Side-chain changes in an antibody Fv against a polymer-forming cytoskeletal protein

The target was a polymer-forming cytoskeletal protein from Alphaproteobacteria.

Target sequence: MKPVSHTNRLNVGKNVKLKGGVITCDILSVEGKIEASLPSASEIEIGSGGYFKGKAKVTNADISGDFEGELQVKDVLTIRKGGVVSGTVRYGKIVIESGGKISGDMQSFDSMESGR

Starting Fv, with heavy (HC) and light (LC) chains each numbered sequentially: VH: QVQLTESGPGLVAPSQSLSITCTVSGFSLTDYRVHWVRQPPGKGLEWLVVIYGKGTTDYNSALKSRLSISKDNSKSQVFLKMNSLQTDDTAMYYCARGREMDYWGQGTTLTVSS VL: DIELTQSPATLSVTPGDSVSLSCRASQSVRNKVHWYQQKSHESPRLLIKYASTLQSGIPSRFSGSGSGTDFTLSINSVETEDFGMYFCQQDFNFEETFGGGTKLEIK

Predicted complex (target, then binder):
């Protein structure tokens, strides 16, 4: 019997506001405004104009909008032009494109990115 | 030369607690994460917990209520504690270094028996 | 969370045979799969990292392939020292998991 591959995706549209609660999904895509807890996901994508406030623990993050709160990214945190990440940030690897910003308490999980 | 060495009590009665230590050399605990992995006799590997170089932790969710991990960077030691031991916690316990687990200790056997 | 299903459970071969071991994930783990060998009474030994990258010091008869949900460890011309257990492991999610293992044994 082969495993069935599927991806549970939540899209928060441009004019949508969501407050409170715990989100369970594989991919969260944010074009609107959300304040929530995302305790486990494969990806968070915050589009230009999107806003997430709260806690997120994801494998990969792609930020073109605003993130505020606590962010843990196991693999790659990418901050695009116009993206702003603030708060407590932990990551495997970080990529900041020109025009992206990060502020607050930020560290890699290990020193592996220091040339190993 | 990278080495990891586990040490523990060997034999423990049911309902007691486990405390085992992973002593490392050849690398800094602030640079590399360390995992605990166990293997019951004749069975497969079960991932338990990781402590990252900078101190963040992640746990096997099925066991999280009974597990804790900590470390002392200056002593090059990582500590695993497990409460409420039962006979099915009998296993070889390994520590392993890094994301890809490129170095493993030799393991320490825990037997939970009355 | 993410289950890894290894097959077959046991594979009996003669030295010199070429074999493939399967690891299937319950959801995509991209290339975040690693393979380990464990010989009797020894600790696991890393063979392949990130699906297809051979670990330093591992013989070139070992190779890995796959992405997403389906992964394969291949051994070209099995040697007598290759018999033992083989495990796949994923680290895509924060909660990591191992497969159940495949035993490679002499026919």
């Amino acid at each position: 019997m082969k495993p069935v591959s599927h991806t549970n995706r939540l899209n928060v549209g441009k004019n949508v506001k969501l407050k409170g609660g715990v989100i369970t999904c594989d991919i969260l895509s944010v074009e609107g405004k959300i304040e929530a807890s995302l305790p486990s996901a494969s990806e968070i994508e915050i589009g230009s104009g999107g806003y997430f406030k709260g806690k997120a623990k994801v494998t990969n993050a792609d930020i073109s909008g605003d993130f505020e709160g606590e962010l843990q990214v196991k693999d790659v945190l990418t901050i695009r032009k116009g993206g702003v990440v603030s708060g407590t940030v932990r990551y495997g690897k970080i990529v900041i494109e020109s025009g992206g910003k990060i502020s607050g308490d930020m560290q890699s999980f290990d020193s592996m990115e220091s040339g190993r | 030369q990278v080495q990891l060495t586990e040490s523990g009590p060997g034999l423990v009665a049911p309902s007691q607690s486990l405390s085992i230590t992973c002593t490392v050399s050849g690398f800094s605990l602030t640079d590399y994460r360390v995992h605990w992995v166990r293997q019951p006799p004749g069975k497969g590997l079960e991932w338990l917990v990781v402590i990252y170089g900078k101190g963040t932790t992640d746990y096997n969710s099925a066991l999280k209520s009974r597990l804790s991990i900590s470390k002392d960077n200056s002593k090059s030691q990582v500590f695993l504690k497990m409460n409420s031991l039962q006979t099915d916690d009998t296993a070889m316990y390994y520590c392993a270094r890094g994301r890809e687990m490129d170095y493993w200790g030799q393991g320490t056997t825990l037997t939970v028996s009355s | 969370d993410i289950e890894l299903t290894q097959s077959p459970a046991t594979l009996s071969v003669t030295p010199g045979d070429s074999v493939s071991l399967s690891c299937r994930a319950s959801q995509s783990v991209r290339n975040k799969v690693h393979w380990y060998q464990q010989k009797s009474h020894e600790s696991p030994r890393l063979l392949i990292k990130y699906a297809s990258t051979l670990q330093s010091g591992i013989p070139s008869r070992f190779s890995g392939s796959g992405s997403g949900t389906d992964f394969t460890l291949s051994i070209n011309s099995v040697e007598t020292e290759d018999f033992g257990m083989y495990f796949c492991q994923q680290d895509f999610n924060f909660e990591e998991t191992f497969g159940g293992g495949t035993k490679l044994e002499i026919k």

All structures and effects of sequence changes described here were computed, not measured.

Under HC R33->N/LC F92->H, predicted affinity fell steeply from that of the starting design, the first reference. HC R33 in CDR-H1 had formed a salt bridge with target D110, and LC F92 in CDR-L3 had rested against target S42 and T59. The candidate could not be placed reliably on the target, so the cause remained open.

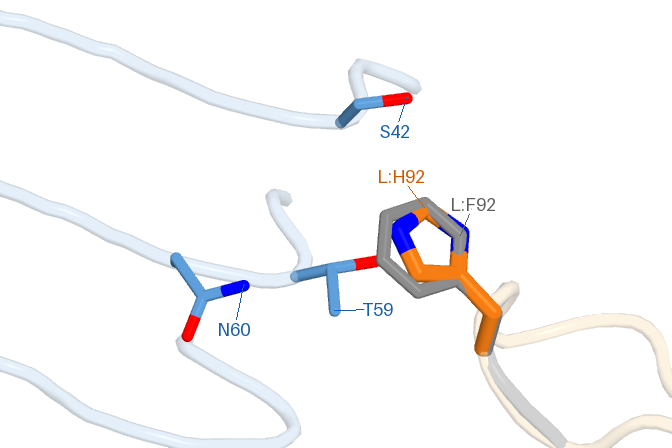
LC F92->H overlaid on the earlier pose near target S42, T59 and N60, with the old side chain gray, the new one orange and target residues blue. Here and below, any dashes link polar atoms that lie close in one sampled model; the text counts only contacts that most of the models share.

The HC R33->L/LC F94->N substitutions greatly reduced predicted affinity. The LC F94 ring had nestled among target K57, V58, Q72, V73, K74 and F109. No dependable pose emerged, but a small amide is probably a poor replacement there, and leucine cannot pair with the charge of D110.

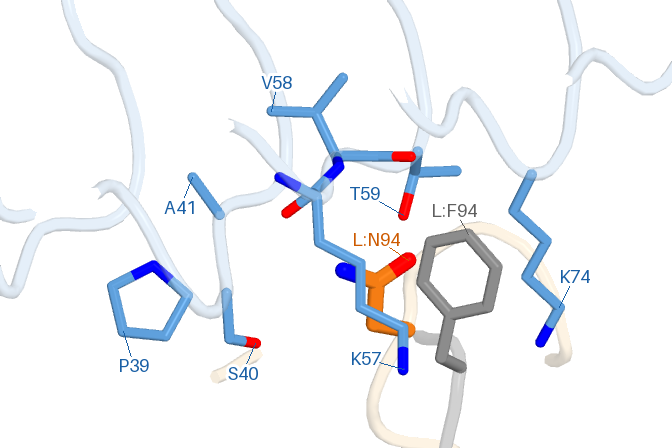
LC F94->N beside target K57, V58, T59 and K74.

The next candidate was LC R30->Y/LC F92->W, and its predicted outcome was a loss of affinity. In CDR-L1, a salt bridge to target E43 became a hydrogen bond. LC W92 kept the phenylalanine's contacts and added a hydrogen bond to target S42, which may not have offset the lost charge pair.

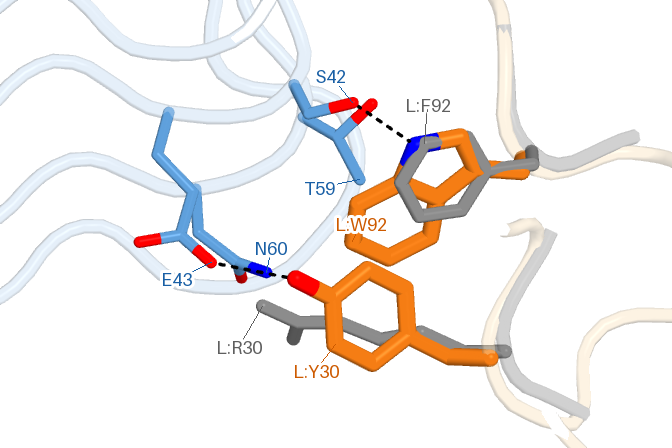
LC F92->W/LC R30->Y near target S42, E43 and T59.

Against the target, HC D31->G/HC Y52->R was predicted to perform far worse than the reference. HC D31 had touched target S111, and HC Y52 in CDR-H2 had lain against target F109. The new arginine found no lasting partner and the pose shifted, with HC G31 bonding to the backbone of target R116 and HC R33 leaving D110 for R116 as well.

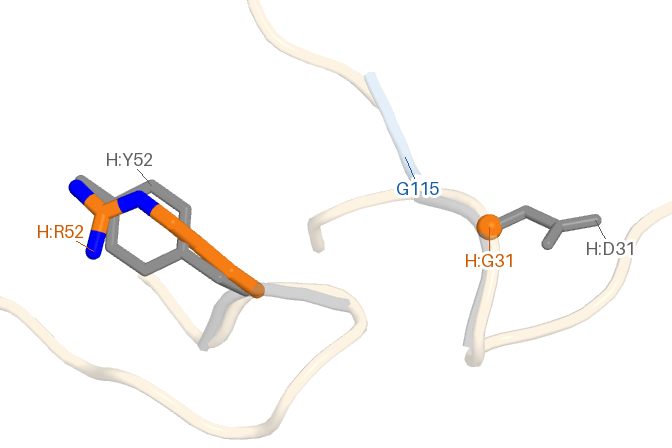
HC D31->G/HC Y52->R near target G115, with the old binder overlaid on the new pose.

For predicted binding, HC T57->S/LC N93->Q was essentially inconsequential. HC position 57 made no persistent contact with either side chain, although neighboring HC T56 lost touch with target F109. LC position 93 still bonded to target K74 through its backbone, which plausibly explained its tolerance.

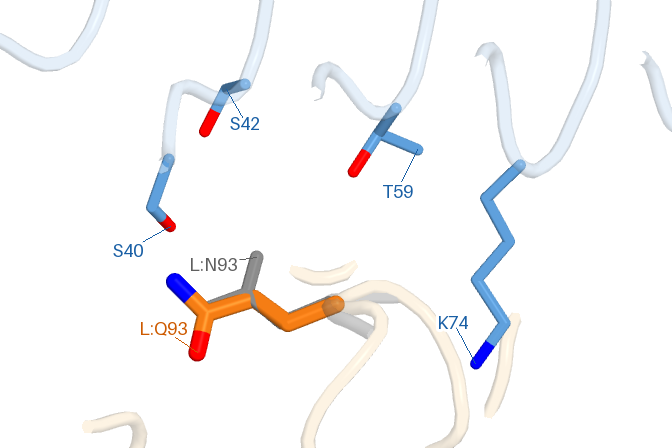
LC N93->Q near target S42, T59 and K74.

With LC F92->N/LC F94->Q, computed affinity dropped sharply. The candidate had no trustworthy pose. Both CDR-L3 rings had given way to polar amides, presumably removing much of the surface buried on either side of target T59.

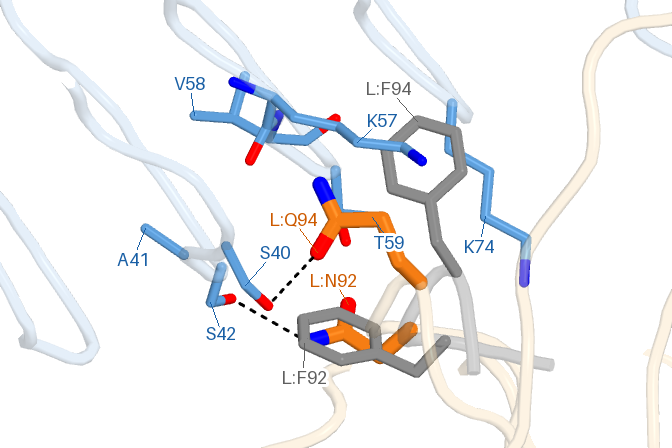
LC F94->Q/LC F92->N near target S42, V58, T59 and K74.

The LC F92->Y/LC F94->I substitutions also lowered predicted affinity greatly. LC Y92 still touched target T59 but lost the backbone hydrogen bond and the S42 contact. LC I94 reached target K57, V58 and K74 but not Q72, V73 or F109, suggesting that hydrophobicity without the ring's reach was insufficient.

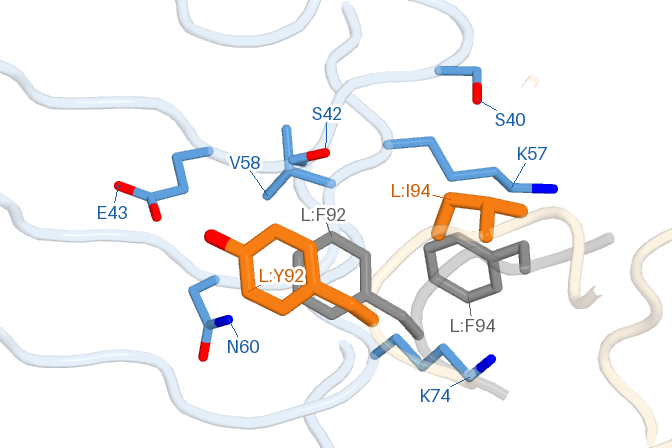
LC F94->I/LC F92->Y near target S42, K57, V58 and K74.

For HC Y32->R/HC R33->K, the prediction was a large loss of affinity. HC position 32 exchanged a hydrogen bond to target R116 for glancing contact with the target's tail. HC K33 paired with target E113 instead of D110, so retaining the positive charge did not preserve the original interaction.

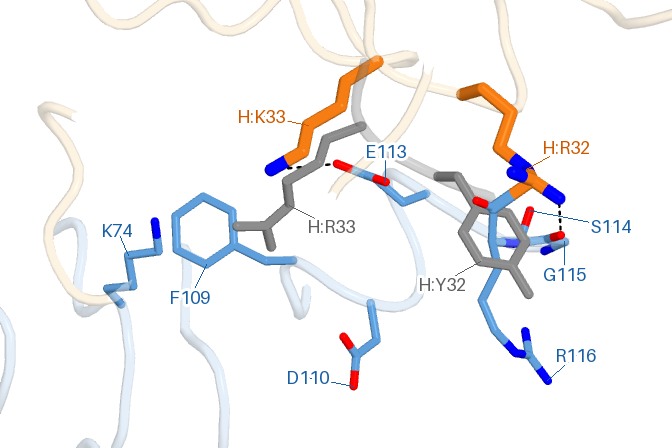
HC Y32->R/HC R33->K near target D110, E113 and R116.

The HC Y32->R/LC R30->K/LC N93->S candidate performed better than the reference in the prediction, and replaced it. LC K30 kept the salt bridge to target E43, and LC S93 kept the backbone bond to K74. HC R32 gave up the R116 bond and only grazed target D110 and M112. These contacts did not explain the gain, but the same arginine had featured in the previous loss, which made HC K33 the likelier cause there.

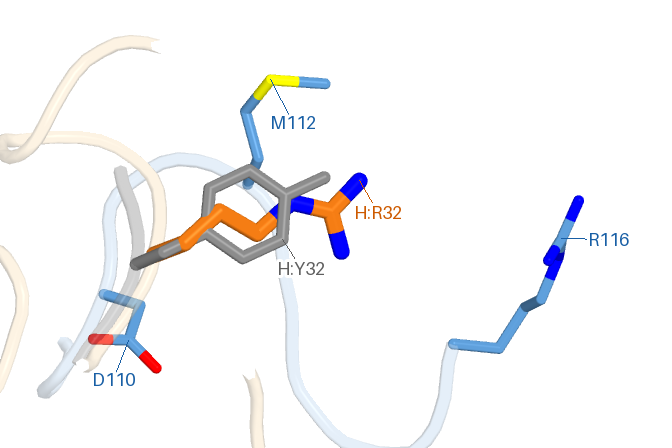
HC Y32->R near target D110, M112 and R116.

For predicted binding, HC T56->M/LC D91->Y/LC F94->Y was harmful. HC M56 extended its contacts from target F109 to Q72 and R90, while LC Y91 traded a backbone bond to K74 for contact with D75. LC Y94 gained hydrogen bonds involving backbone atoms at T59 and K74 but lost Q72, V73 and F109, perhaps because its hydroxyl favored another orientation.

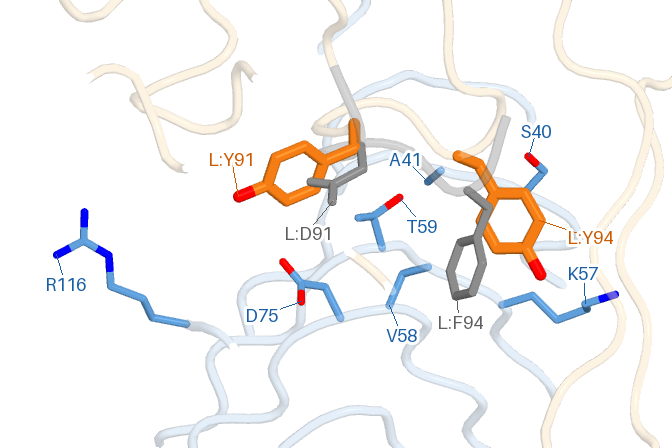
LC F94->Y/LC D91->Y near target K57, T59 and D75, with the old binder overlaid on the new pose.

Under HC K54->Y/LC F94->G, expected affinity moved far downward. HC K54 in CDR-H2 had lain along target Q107, F109 and S111. The binding mode became uncertain, plausibly because glycine left the site of the LC F94 ring empty.

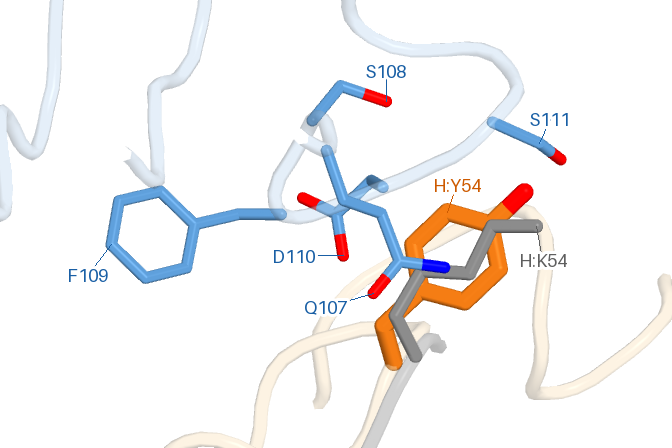
HC K54->Y near target Q107, F109 and S111.

The HC Y52->W/LC K32->G/LC E96->S substitutions severely reduced modelled affinity, and no reliable complex was obtained. Besides enlarging the ring next to target F109, they removed the salt bridges from LC K32 to target D75 and from LC E96 to target K74. Losing the charges that complemented this loop was a likely cause.

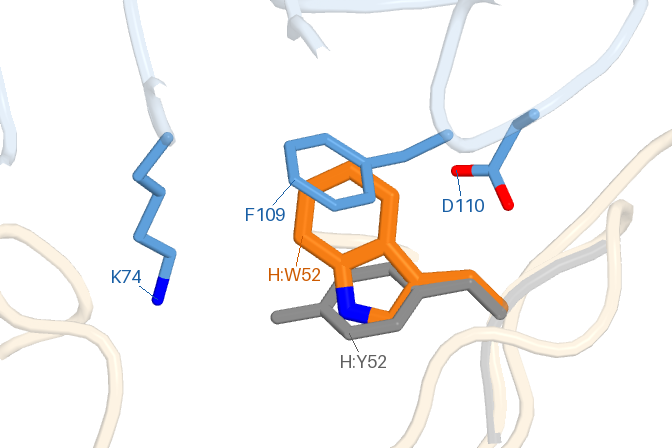
HC Y52->W overlaid on the earlier pose near target K74, F109 and D110.

Next came HC T30->K/LC F94->E, with a large predicted loss of affinity. HC T30 had bonded to target S111 through its backbone, which lysine could in principle also do. The pose was unresolved, but a carboxylate among V58, V73 and F109 seemed the greater liability, even with target lysines nearby.

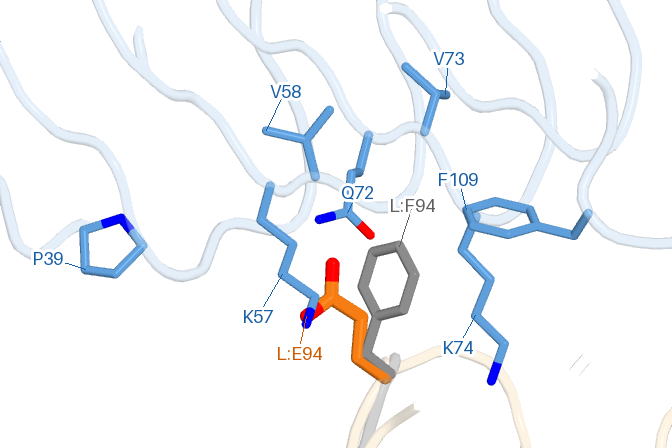
LC F94->E overlaid on the earlier pose near target K57, V58, V73 and F109.

Against the target, HC D31->E/HC Y52->H was computed to perform much worse than the reference. The backbone bonding of HC position 31 moved from target M112 to G115 and R116. HC H52 bonded to E113 instead of lying against F109, suggesting that the target's tail had slipped out of register.

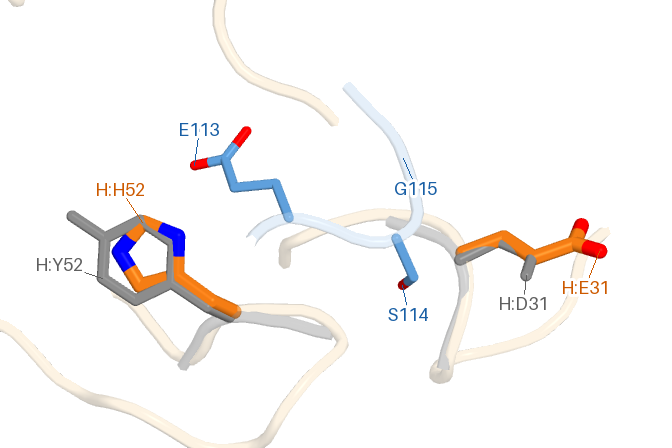
HC D31->E/HC Y52->H near target E113, S114 and G115, with the old binder overlaid on the new pose.

For predicted binding, HC R33->E/LC S93->G was detrimental. LC G93 retained the backbone bond to target K74. HC E33, however, lost the salt bridges to target D110 and E113 and set a negative charge close to D110, so repulsion was the more plausible cause.

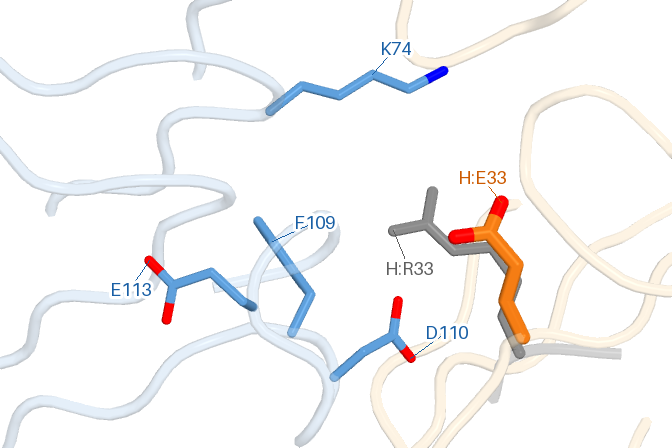
HC R33->E near target D110 and E113.

Under HC D31->K/HC K54->M, predicted affinity rose, and this candidate became the reference. HC K31 made backbone hydrogen bonds with both target S111 and M112, and HC R32 settled against M112. HC M54 lost the hydrogen bond to S111 but kept the backbone pairing with F109 and reached target R90. A neutral chain may suit that basic neighbor better than lysine, although neither change was tested alone.

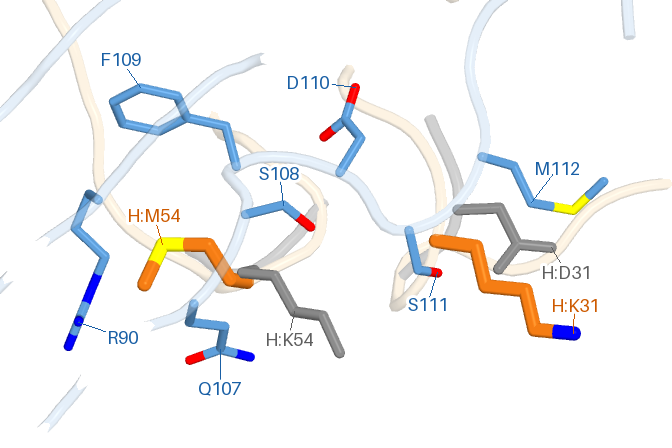
HC K54->M/HC D31->K near target R90, F109, S111 and M112.

The HC K31->R/HC R33->T/LC E96->P substitutions strongly reduced predicted affinity. HC R31 still touched target M112 but lost the backbone bonds. HC T33 and LC P96 only brushed target D110 and K74, where salt bridges had been, so polar anchoring appeared to weaken in both chains.

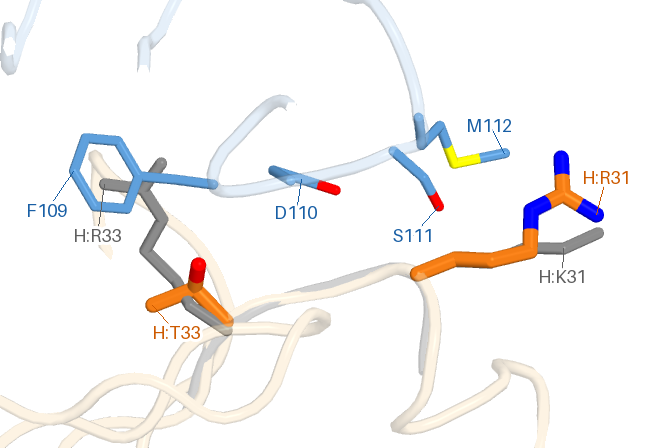
HC K31->R/HC R33->T near target D110, S111 and M112.

For HC R33->N/HC Y52->W, the predicted outcome was a gain of affinity, and both changes were kept. HC N33 replaced the salt bridge to target D110 with a hydrogen bond while retaining the backbone bond and close contact. The larger HC W52 ring covered target K74 as well as F109, and HC R99 in CDR-H3 moved from D75 to K74. Each change had appeared earlier in a candidate that fared very poorly, so those losses probably reflected the accompanying changes or the different background.

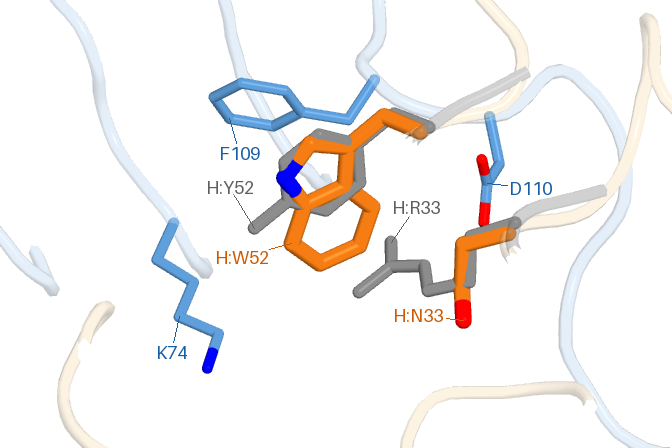
HC R33->N/HC Y52->W near target K74, F109 and D110.

This candidate was the best overall, with a confidently modelled interface and far better predicted binding than the starting design. It carried HC D31->K/Y32->R/R33->N/Y52->W/K54->M and LC R30->K/N93->S.

Final sequence: VH: QVQLTESGPGLVAPSQSLSITCTVSGFSLTKRNVHWVRQPPGKGLEWLVVIWGMGTTDYNSALKSRLSISKDNSKSQVFLKMNSLQTDDTAMYYCARGREMDYWGQGTTLTVSS VL: DIELTQSPATLSVTPGDSVSLSCRASQSVKNKVHWYQQKSHESPRLLIKYASTLQSGIPSRFSGSGSGTDFTLSINSVETEDFGMYFCQQDFSFEETFGGGTKLEIK

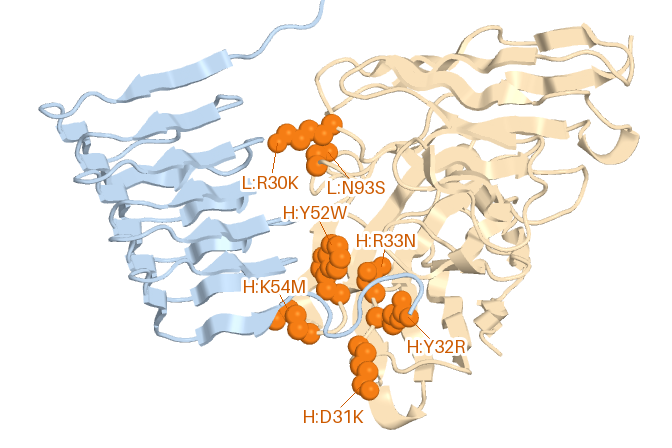
The final complex, with the target pale blue, the binder pale orange and side chains that differ from the start as orange spheres.

The predictions favored a binder that held two regions of the target together. Around target K57, T59, K74 and D75, they favored phenylalanines at LC 92 and 94, with LC K32, LC E96 and HC D58 supplying opposite charges for D75, K74 and K57. LC 93 bonded through its backbone and appeared tolerant. Along target F109 to M112, they favored a large aromatic ring at HC 52, methionine at HC 54, backbone pairing from HC K31, G53 and M54, and a donor that reached D110 from HC 33, either arginine or, alongside HC W52, asparagine.

They disfavored an acid facing D110, arginine or histidine at HC 52, removal of the charges facing K74 and D75, and every replacement tried for LC F92 or F94. Because changes always came in combination, these preferences are inferences from recurring patterns.